User: What is the starting design, and how does it sit on its target?

The target, bacterial large ribosomal subunit protein bL12: MSNVNLDSIVDQLCSLTLMQSSELSKKLEEKLGISAASFLSAAPAAQSAPADDAVSKAAEQTDFNVVLSGFADNSKIAVIKEVRTITSLGLKEAKALVESCPKTIKEAVSKAEAEEIKEKLVAVGAKIDLE

The starting minibinder: SNSSRRRRRRRLMQRIDRLHRQNMRNLRRSAREIKREMKRQGGESEEAQMAALLKLLIVFIILTKRLMKKVAKEMKEFAAN

Backbone model:
């Protein structure tokens, strides 16, 4: 057990189905004797296991999806205009996107960018969820 | 109509699949950062490799729990209609 191949392990973890990932996660928690929620909340003070801020930071959600979940009826045109600005879509494409809500407007953006987009769209009457 | 219900279910499955794929991208990104940090600590030592493995498993657990919460929320909203 002298060499650990992290790339192989990552590939195996990424190949799991949703249910397999959930089952494995539960088994790992049991075997390692940890609670993920306790670990995150106590990590700075408790100095448990690898009490490295890198683990907490690496597990922090840094990729967000901006989802248009709705809009006020009288704000549809303003929402479409702002979606065009954010996504650089043409008018027809932006209108189709807004009319098909709930719909993801942008994927894999930073927290700061996601919050900025949310504020702009909420200001014009949109309902936004960050995932 | 039956067509409308099937379309709603397909959108749900697509959203769940998207969440799962996003989770896997986050895992790979975290793994790259863990590996980079391992190299900075002397890379080839057994102690550094075991620490990196433990970090990876902890990140996997955290990300999986977060994913399952999002999936449960999607399933609950689907069932409410």
């Amino acid at each position: 057990m002298s060499n650990v191949n992290l790339d192989s392990i990552v590939d195996q973890l990424c190949s799991l189905t949703l249910m397999q990932s959930s089952e494995l996660s539960k088994k790992l928690e049991e075997k390692l004797g940890i609670s993920a929620a306790s670990f995150l909340s106590a990590a700075p003070a408790a100095q448990s296991a690898p009490a490295d801020d890198a683990v907490s930071k690496a597990a922090e959600q840094t990729d967000f999806n901006v989802v248009l979940s709705g809009f006020a009826d009288n704000s549809k045109i303003a929402v479409i205009k702002e979606v065009r600005t954010i996504t650089s879509l043409g008018l027809k494409e932006a209108k189709a996107l807004v009319e098909s809500c709930p719909k993801t407007i942008k994927e894999a953006v930073s927290k700061a960018e996601a919050e900025e987009i949310k504020e702009k769209l909420v200001a014009v009457g949109a309902k936004i969820d960050l995932e | 109509s039956n067509s409308s219900r099937r379309r709603r279910r397909r959108r749900l499955m697509q959203r769940i699949d998207r969440l799962h794929r996003q989770n896997m991208r986050n895992l790979r990104r975290s793994a790259r950062e863990i590996k980079r940090e391992m190299k900075r600590q002397g890379g080839e030592s057994e102690e550094a490799q075991m620490a990196a493995l433990l970090k990876l498993l902890i990140v996997f657990i955290i990300l999986t729990k977060r994913l399952m919460k999002k999936v449960a929320k999607e399933m609950k909203e689907f069932a409410a209609n």

Advisor: Every complex here is a computed model, so all binding outcomes are predictions rather than measurements. The binder's two helices lie against the target's N-terminal helices, with binder Leu53, Leu56 and Phe60 covering nonpolar residues such as target Ile9 and Leu13. Binder Arg28, Lys35 and Lys65 pair with target Asp11, Asp7 and Glu29, respectively.

User: Will the target be bound less tightly after p.Gln41Arg?

Advisor: No, about equally tightly, the prediction says. Neither side chain at this first-helix position holds a target contact, so the added charge has no steady partner. The starting design remains the incumbent, the best so far.

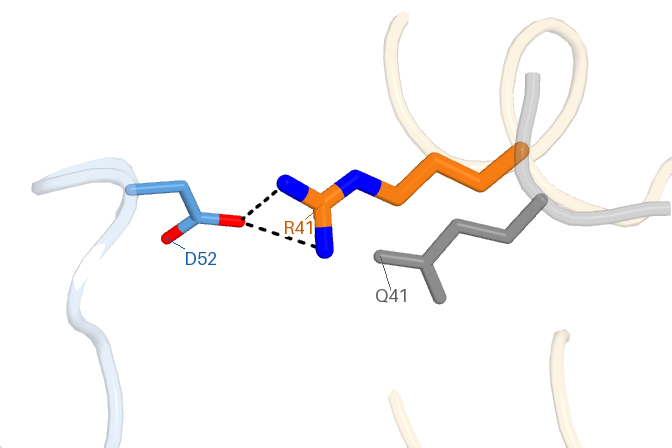
Binder p.Gln41Arg near target Asp52, with the old side chain gray, the new one orange and target residues blue. Here and below, any dashes link polar atoms that lie close in one sampled model; only those that persist from model to model count as bonds in the text.

User: True or false: p.Lys73Arg makes the binder weaker.

Advisor: False; predicted binding barely shifts. The second-helix lysine has no steady partner, whereas arginine rests on target Val67 and forms a salt bridge with target Glu131. These contacts bring no clear advantage, and lysine stays.

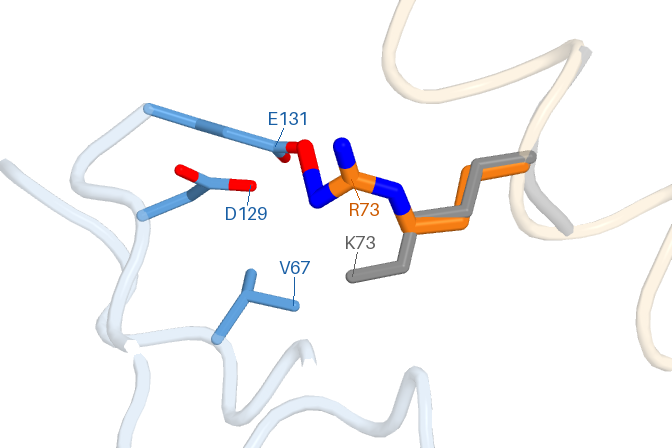
Binder p.Lys73Arg with target Val67, Asp129 and Glu131, the old binder overlaid on the new pose.

User: Does the p.Arg15Val mutant bind more tightly than the incumbent?

Advisor: No, modeled binding is essentially unchanged. The first-helix arginine only grazes target Pro102 and valine makes no lasting contact, so there seems little to lose. Arginine stays.

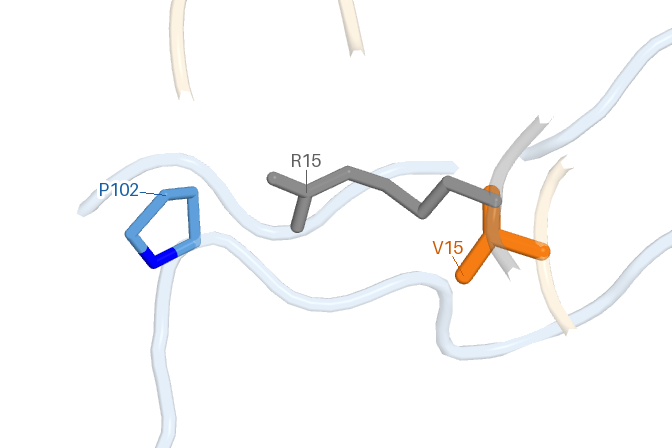
Binder p.Arg15Val beside target Pro102.

User: Will p.Leu19Gln loosen the hold on the target?

Advisor: No, the predicted hold is similar. Leucine, in the first helix, just brushes target Glu131, and the polar glutamine finds no steady partner. It is not adopted.

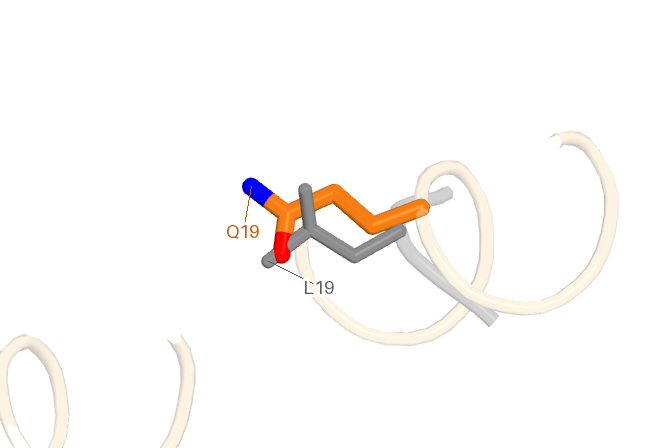
Binder p.Leu19Gln, with the old binder overlaid on the new pose and no target residue near enough to draw.

User: True or false: p.Thr64Phe/p.Arg66Tyr weakens binding.

Advisor: True, it is predicted to weaken. In the second helix, Phe64 keeps threonine's contacts with target Ser21 and Ser25 and adds target Ser22. Tyr66 gives up arginine's hydrogen bond to the target Ala59 backbone and only skims target Leu40 and Asp63. Binder Ile62 and Met68 also lose packing. The lost bond or a bulky ring among small serines could be responsible, but the substitutions are not tested separately. Both are dropped.

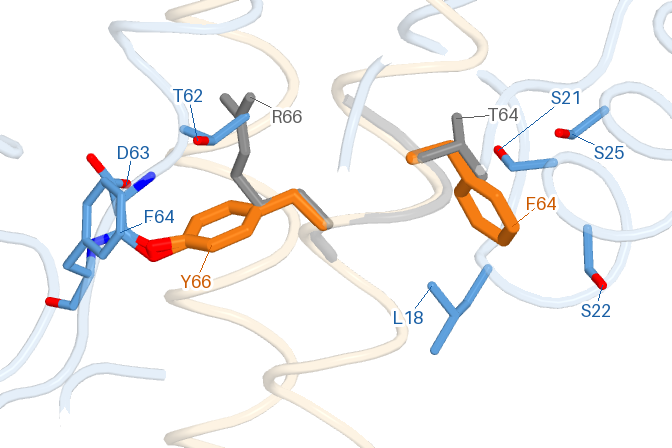
Binder p.Thr64Phe/p.Arg66Tyr with target residues including Ser21, Ser22, Ser25 and Asp63.

User: Does p.Glu46Lys bind the target more tightly than the incumbent?

Advisor: No, computed binding is much the same. Glutamate, early in the second helix, hardly reaches target Ser2, and lysine makes no steady contact. Charge seems unimportant at this edge, and glutamate stays.

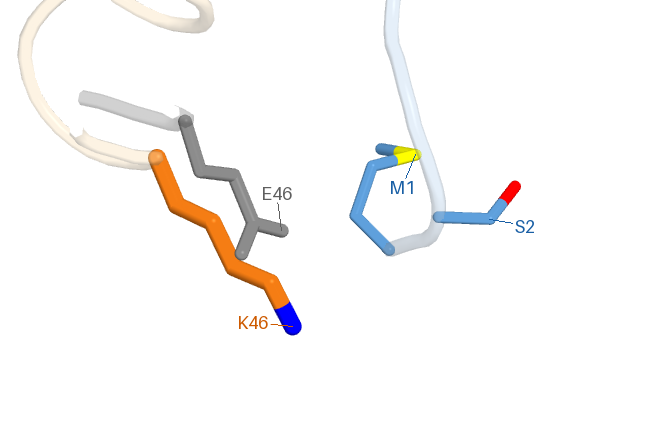
Binder p.Glu46Lys near target Met1 and Ser2.

User: Will the target be held less tightly after p.His20Ser?

Advisor: No, about as tightly in the model. The first-helix histidine hydrogen-bonds to the target Leu16 backbone and leans on target Thr17. The shorter serine does neither, suggesting that these contacts are dispensable. With no gain, histidine stays.

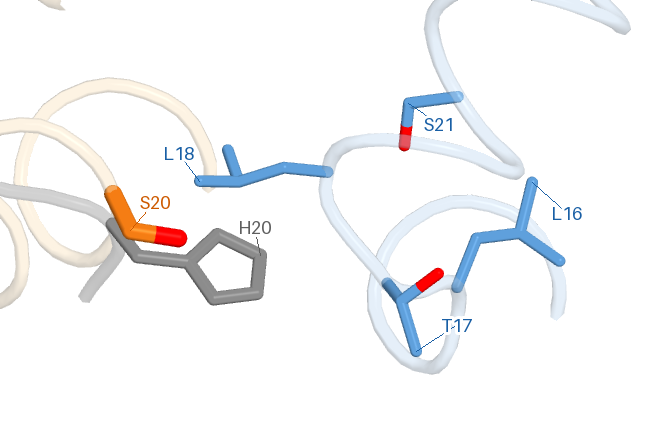
Binder p.His20Ser with target Leu16, Thr17, Leu18 and Ser21.

User: True or false: p.Met50Phe makes a weaker binder.

Advisor: False; expected binding hardly moves. The second-helix methionine only grazes target Val4, and the phenylalanine ring finds no surface to settle on. The incumbent stands.

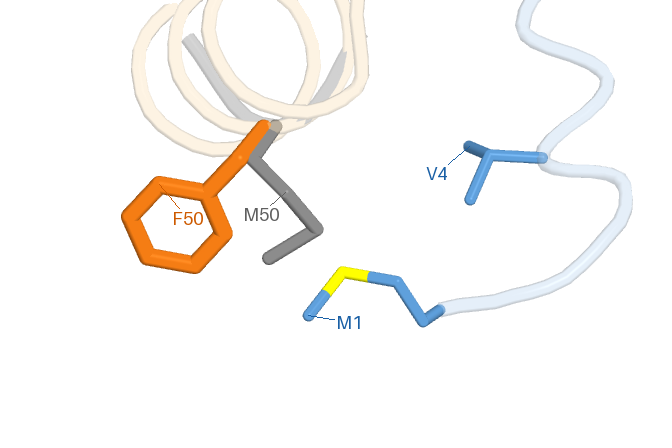
Binder p.Met50Phe near target Met1 and Val4.

User: Does the p.Ile61Tyr mutant bind more tightly than the incumbent?

Advisor: No, predicted binding is essentially level. Isoleucine, midway along the second helix, sits against target Leu28 and Glu29. Tyrosine leaves Leu28, reaches target Ser25 and Ile34, and hydrogen-bonds to Glu29. The gains may simply offset the lost nonpolar contact, and isoleucine stays.

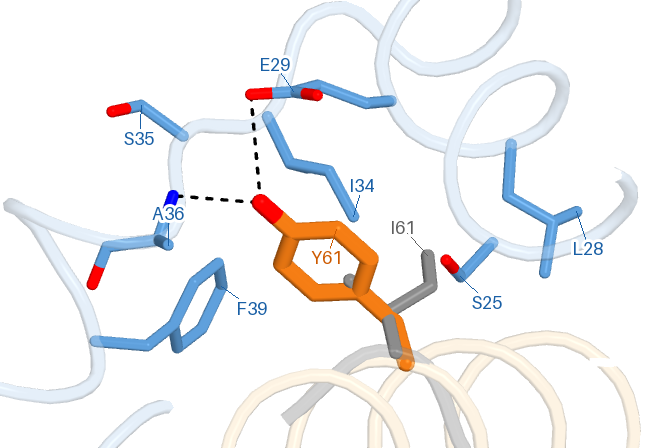
Binder p.Ile61Tyr with target residues including Ser25, Leu28, Glu29 and Ile34.

User: Will the target be bound less tightly after p.Gln22Leu/p.Leu63Phe?

Advisor: No, more tightly, as predicted for the two together. In the first helix, Gln22 hydrogen-bonds to the target Asp63 backbone, whereas Leu22 nestles against target Asp63, Phe64, Asn65 and Ala108. In the second, Phe63 rests on target Ala59, which leucine scarcely reaches. Binder Asn26 also gains hydrogen bonds to target Thr62. Burying more nonpolar surface plausibly helps, though neither substitution can take the credit alone. This mutant becomes the incumbent.

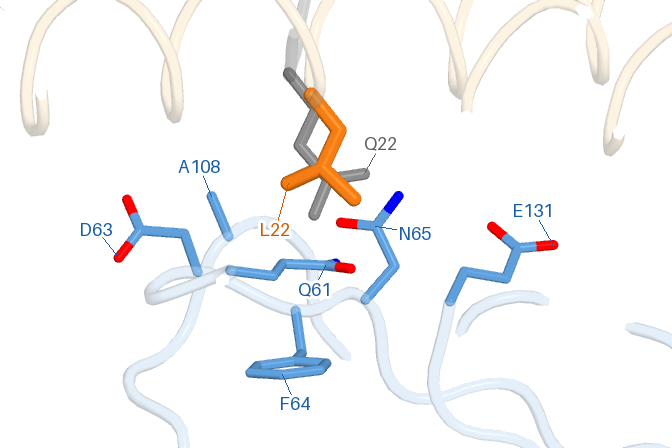
Binder p.Gln22Leu with target residues including Asp63, Phe64, Asn65 and Ala108.

User: True or false: adding p.Arg29Lys weakens binding.

Advisor: False, the binder is predicted to become stronger. In the incumbent, this first-helix arginine hydrogen-bonds to target Thr62 and forms a salt bridge with target Asp63. Lysine loses the hydrogen bond, keeps the bridge and lies against Asp63. Its slimmer tip may fit better beside that carboxylate. The substitution joins the incumbent.

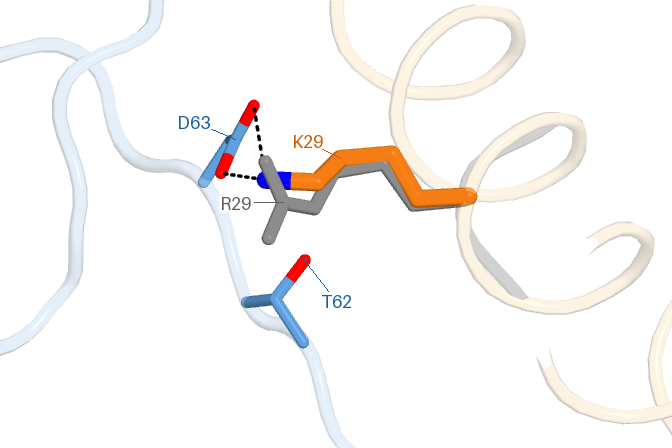
Binder p.Arg29Lys with target Thr62 and Asp63.

User: Does the p.Lys35Val mutant bind more tightly than the incumbent?

Advisor: No; modeled binding is weaker. Valine trades this first-helix lysine's salt bridge with target Asp7 for contact with target Leu6. Farther off, binder Arg18 loses a salt bridge with target Glu107, and binder Leu22 parts from target Asn65. A small nonpolar contact seems a poor replacement for the charge pair, so lysine stays.

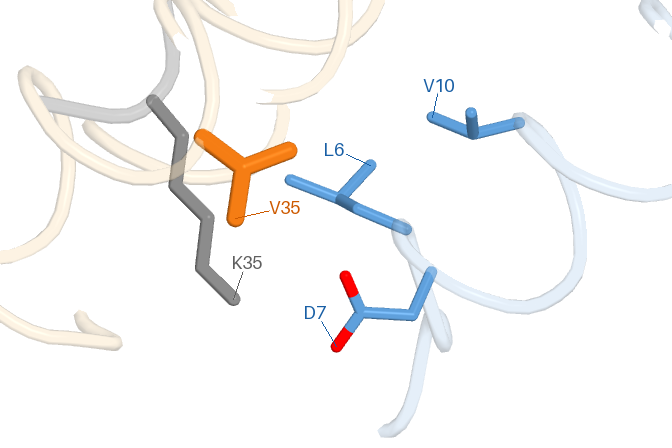
Binder p.Lys35Val with target Leu6, Asp7 and Val10.

User: Will p.Glu74Leu leave the target less tightly bound?

Advisor: No, more tightly, according to the prediction. Glutamate, late in the second helix, sits close to the equally negative target Glu131. Leucine makes no steady target contact, so the benefit probably comes from removing repulsion. Binder Arg15 also gains a salt bridge with Glu131. This mutant is the new incumbent.

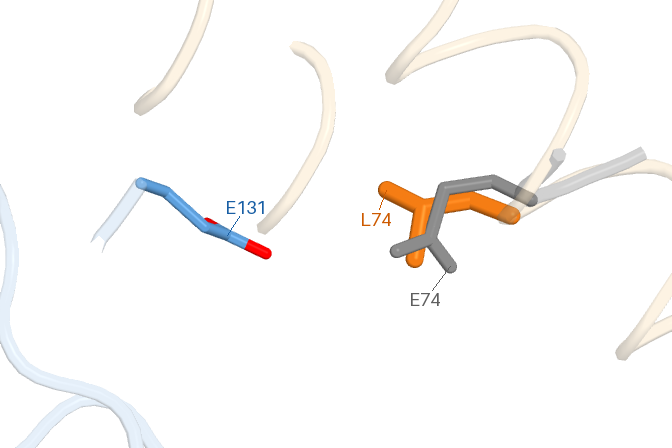
Binder p.Glu74Leu near target Glu131.

User: True or false: p.Glu46Trp/p.Lys55Tyr makes the binder weaker.

Advisor: False; computed binding barely changes. In the second helix, the incumbent's Glu46 rests on target Ser2, while tryptophan only skims target Ser2 and Val4. Tyr55 lies on target Val55, just as lysine does. The rings appear to add little, and neither is kept.

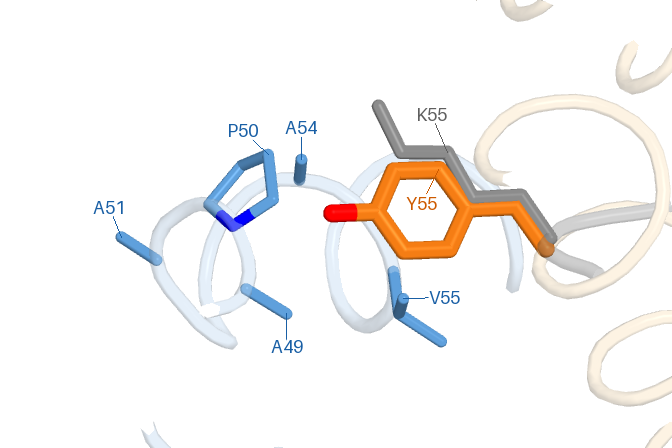
Binder p.Lys55Tyr with target residues including Pro50, Ala54 and Val55.

User: Does p.Leu22Met bind more tightly than the incumbent?

Advisor: No; predicted binding is far weaker. Methionine touches the same target residues as leucine, Asp63, Phe64, Asn65 and Ala108, so the contacts do not explain the drop. Branched leucine may fit this patch better than a longer, more flexible chain. Leucine stays.

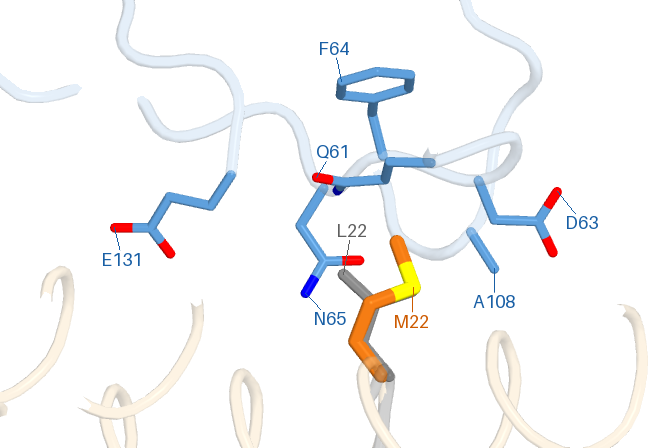
Binder p.Leu22Met with target residues including Asp63, Phe64, Asn65 and Ala108.

User: Will the target be bound less tightly after p.Lys65His?

Advisor: No, about equally tightly in the model. Histidine gives up the second-helix lysine's salt bridge with target Glu29 and settles against target Ala36 and Leu40, which may compensate. The incumbent is unchanged.

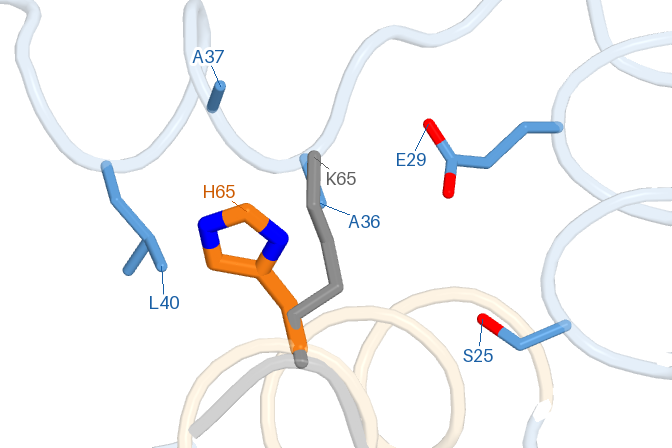
Binder p.Lys65His with target residues including Glu29, Ala36 and Leu40.

User: Which design is best overall?

Advisor: The one carrying p.Gln22Leu/p.Arg29Lys/p.Leu63Phe/p.Glu74Leu. It is predicted to bind far better than the starting design, with a confidently modeled interface.

Its sequence: SNSSRRRRRRRLMQRIDRLHRLNMRNLRKSAREIKREMKRQGGESEEAQMAALLKLLIVFIIFTKRLMKKVAKLMKEFAAN

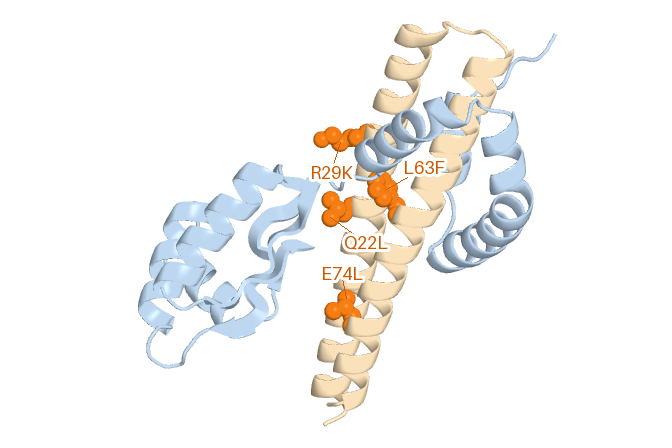
The final complex, with the target pale blue, the binder pale orange and side chains that differ from the start as orange spheres.

User: What does this target want from a binder?

Advisor: The predictions favor a nonpolar face against the target's N-terminal helices, supplied by binder Leu53, Leu56, Leu57, Phe60 and Leu67, though those positions are never varied. They favor leucine at binder position 22 against the target Phe64 and Ala108 patch, a gain seen together with binder Phe63 on target Ala59. Among the side chains tried, lysine does best at binder positions 29 and 35, facing target Asp63 and Asp7, and uncharged leucine at binder position 74, near target Glu131.

They disfavor, on the binder, methionine at 22, valine at 35, a negative charge at 74, and Phe64 combined with Tyr66. The substitutions tried at peripheral binder positions such as 41, 46 and 50 make little predicted difference, and an extra hydrogen bond or salt bridge does not by itself ensure tighter predicted binding.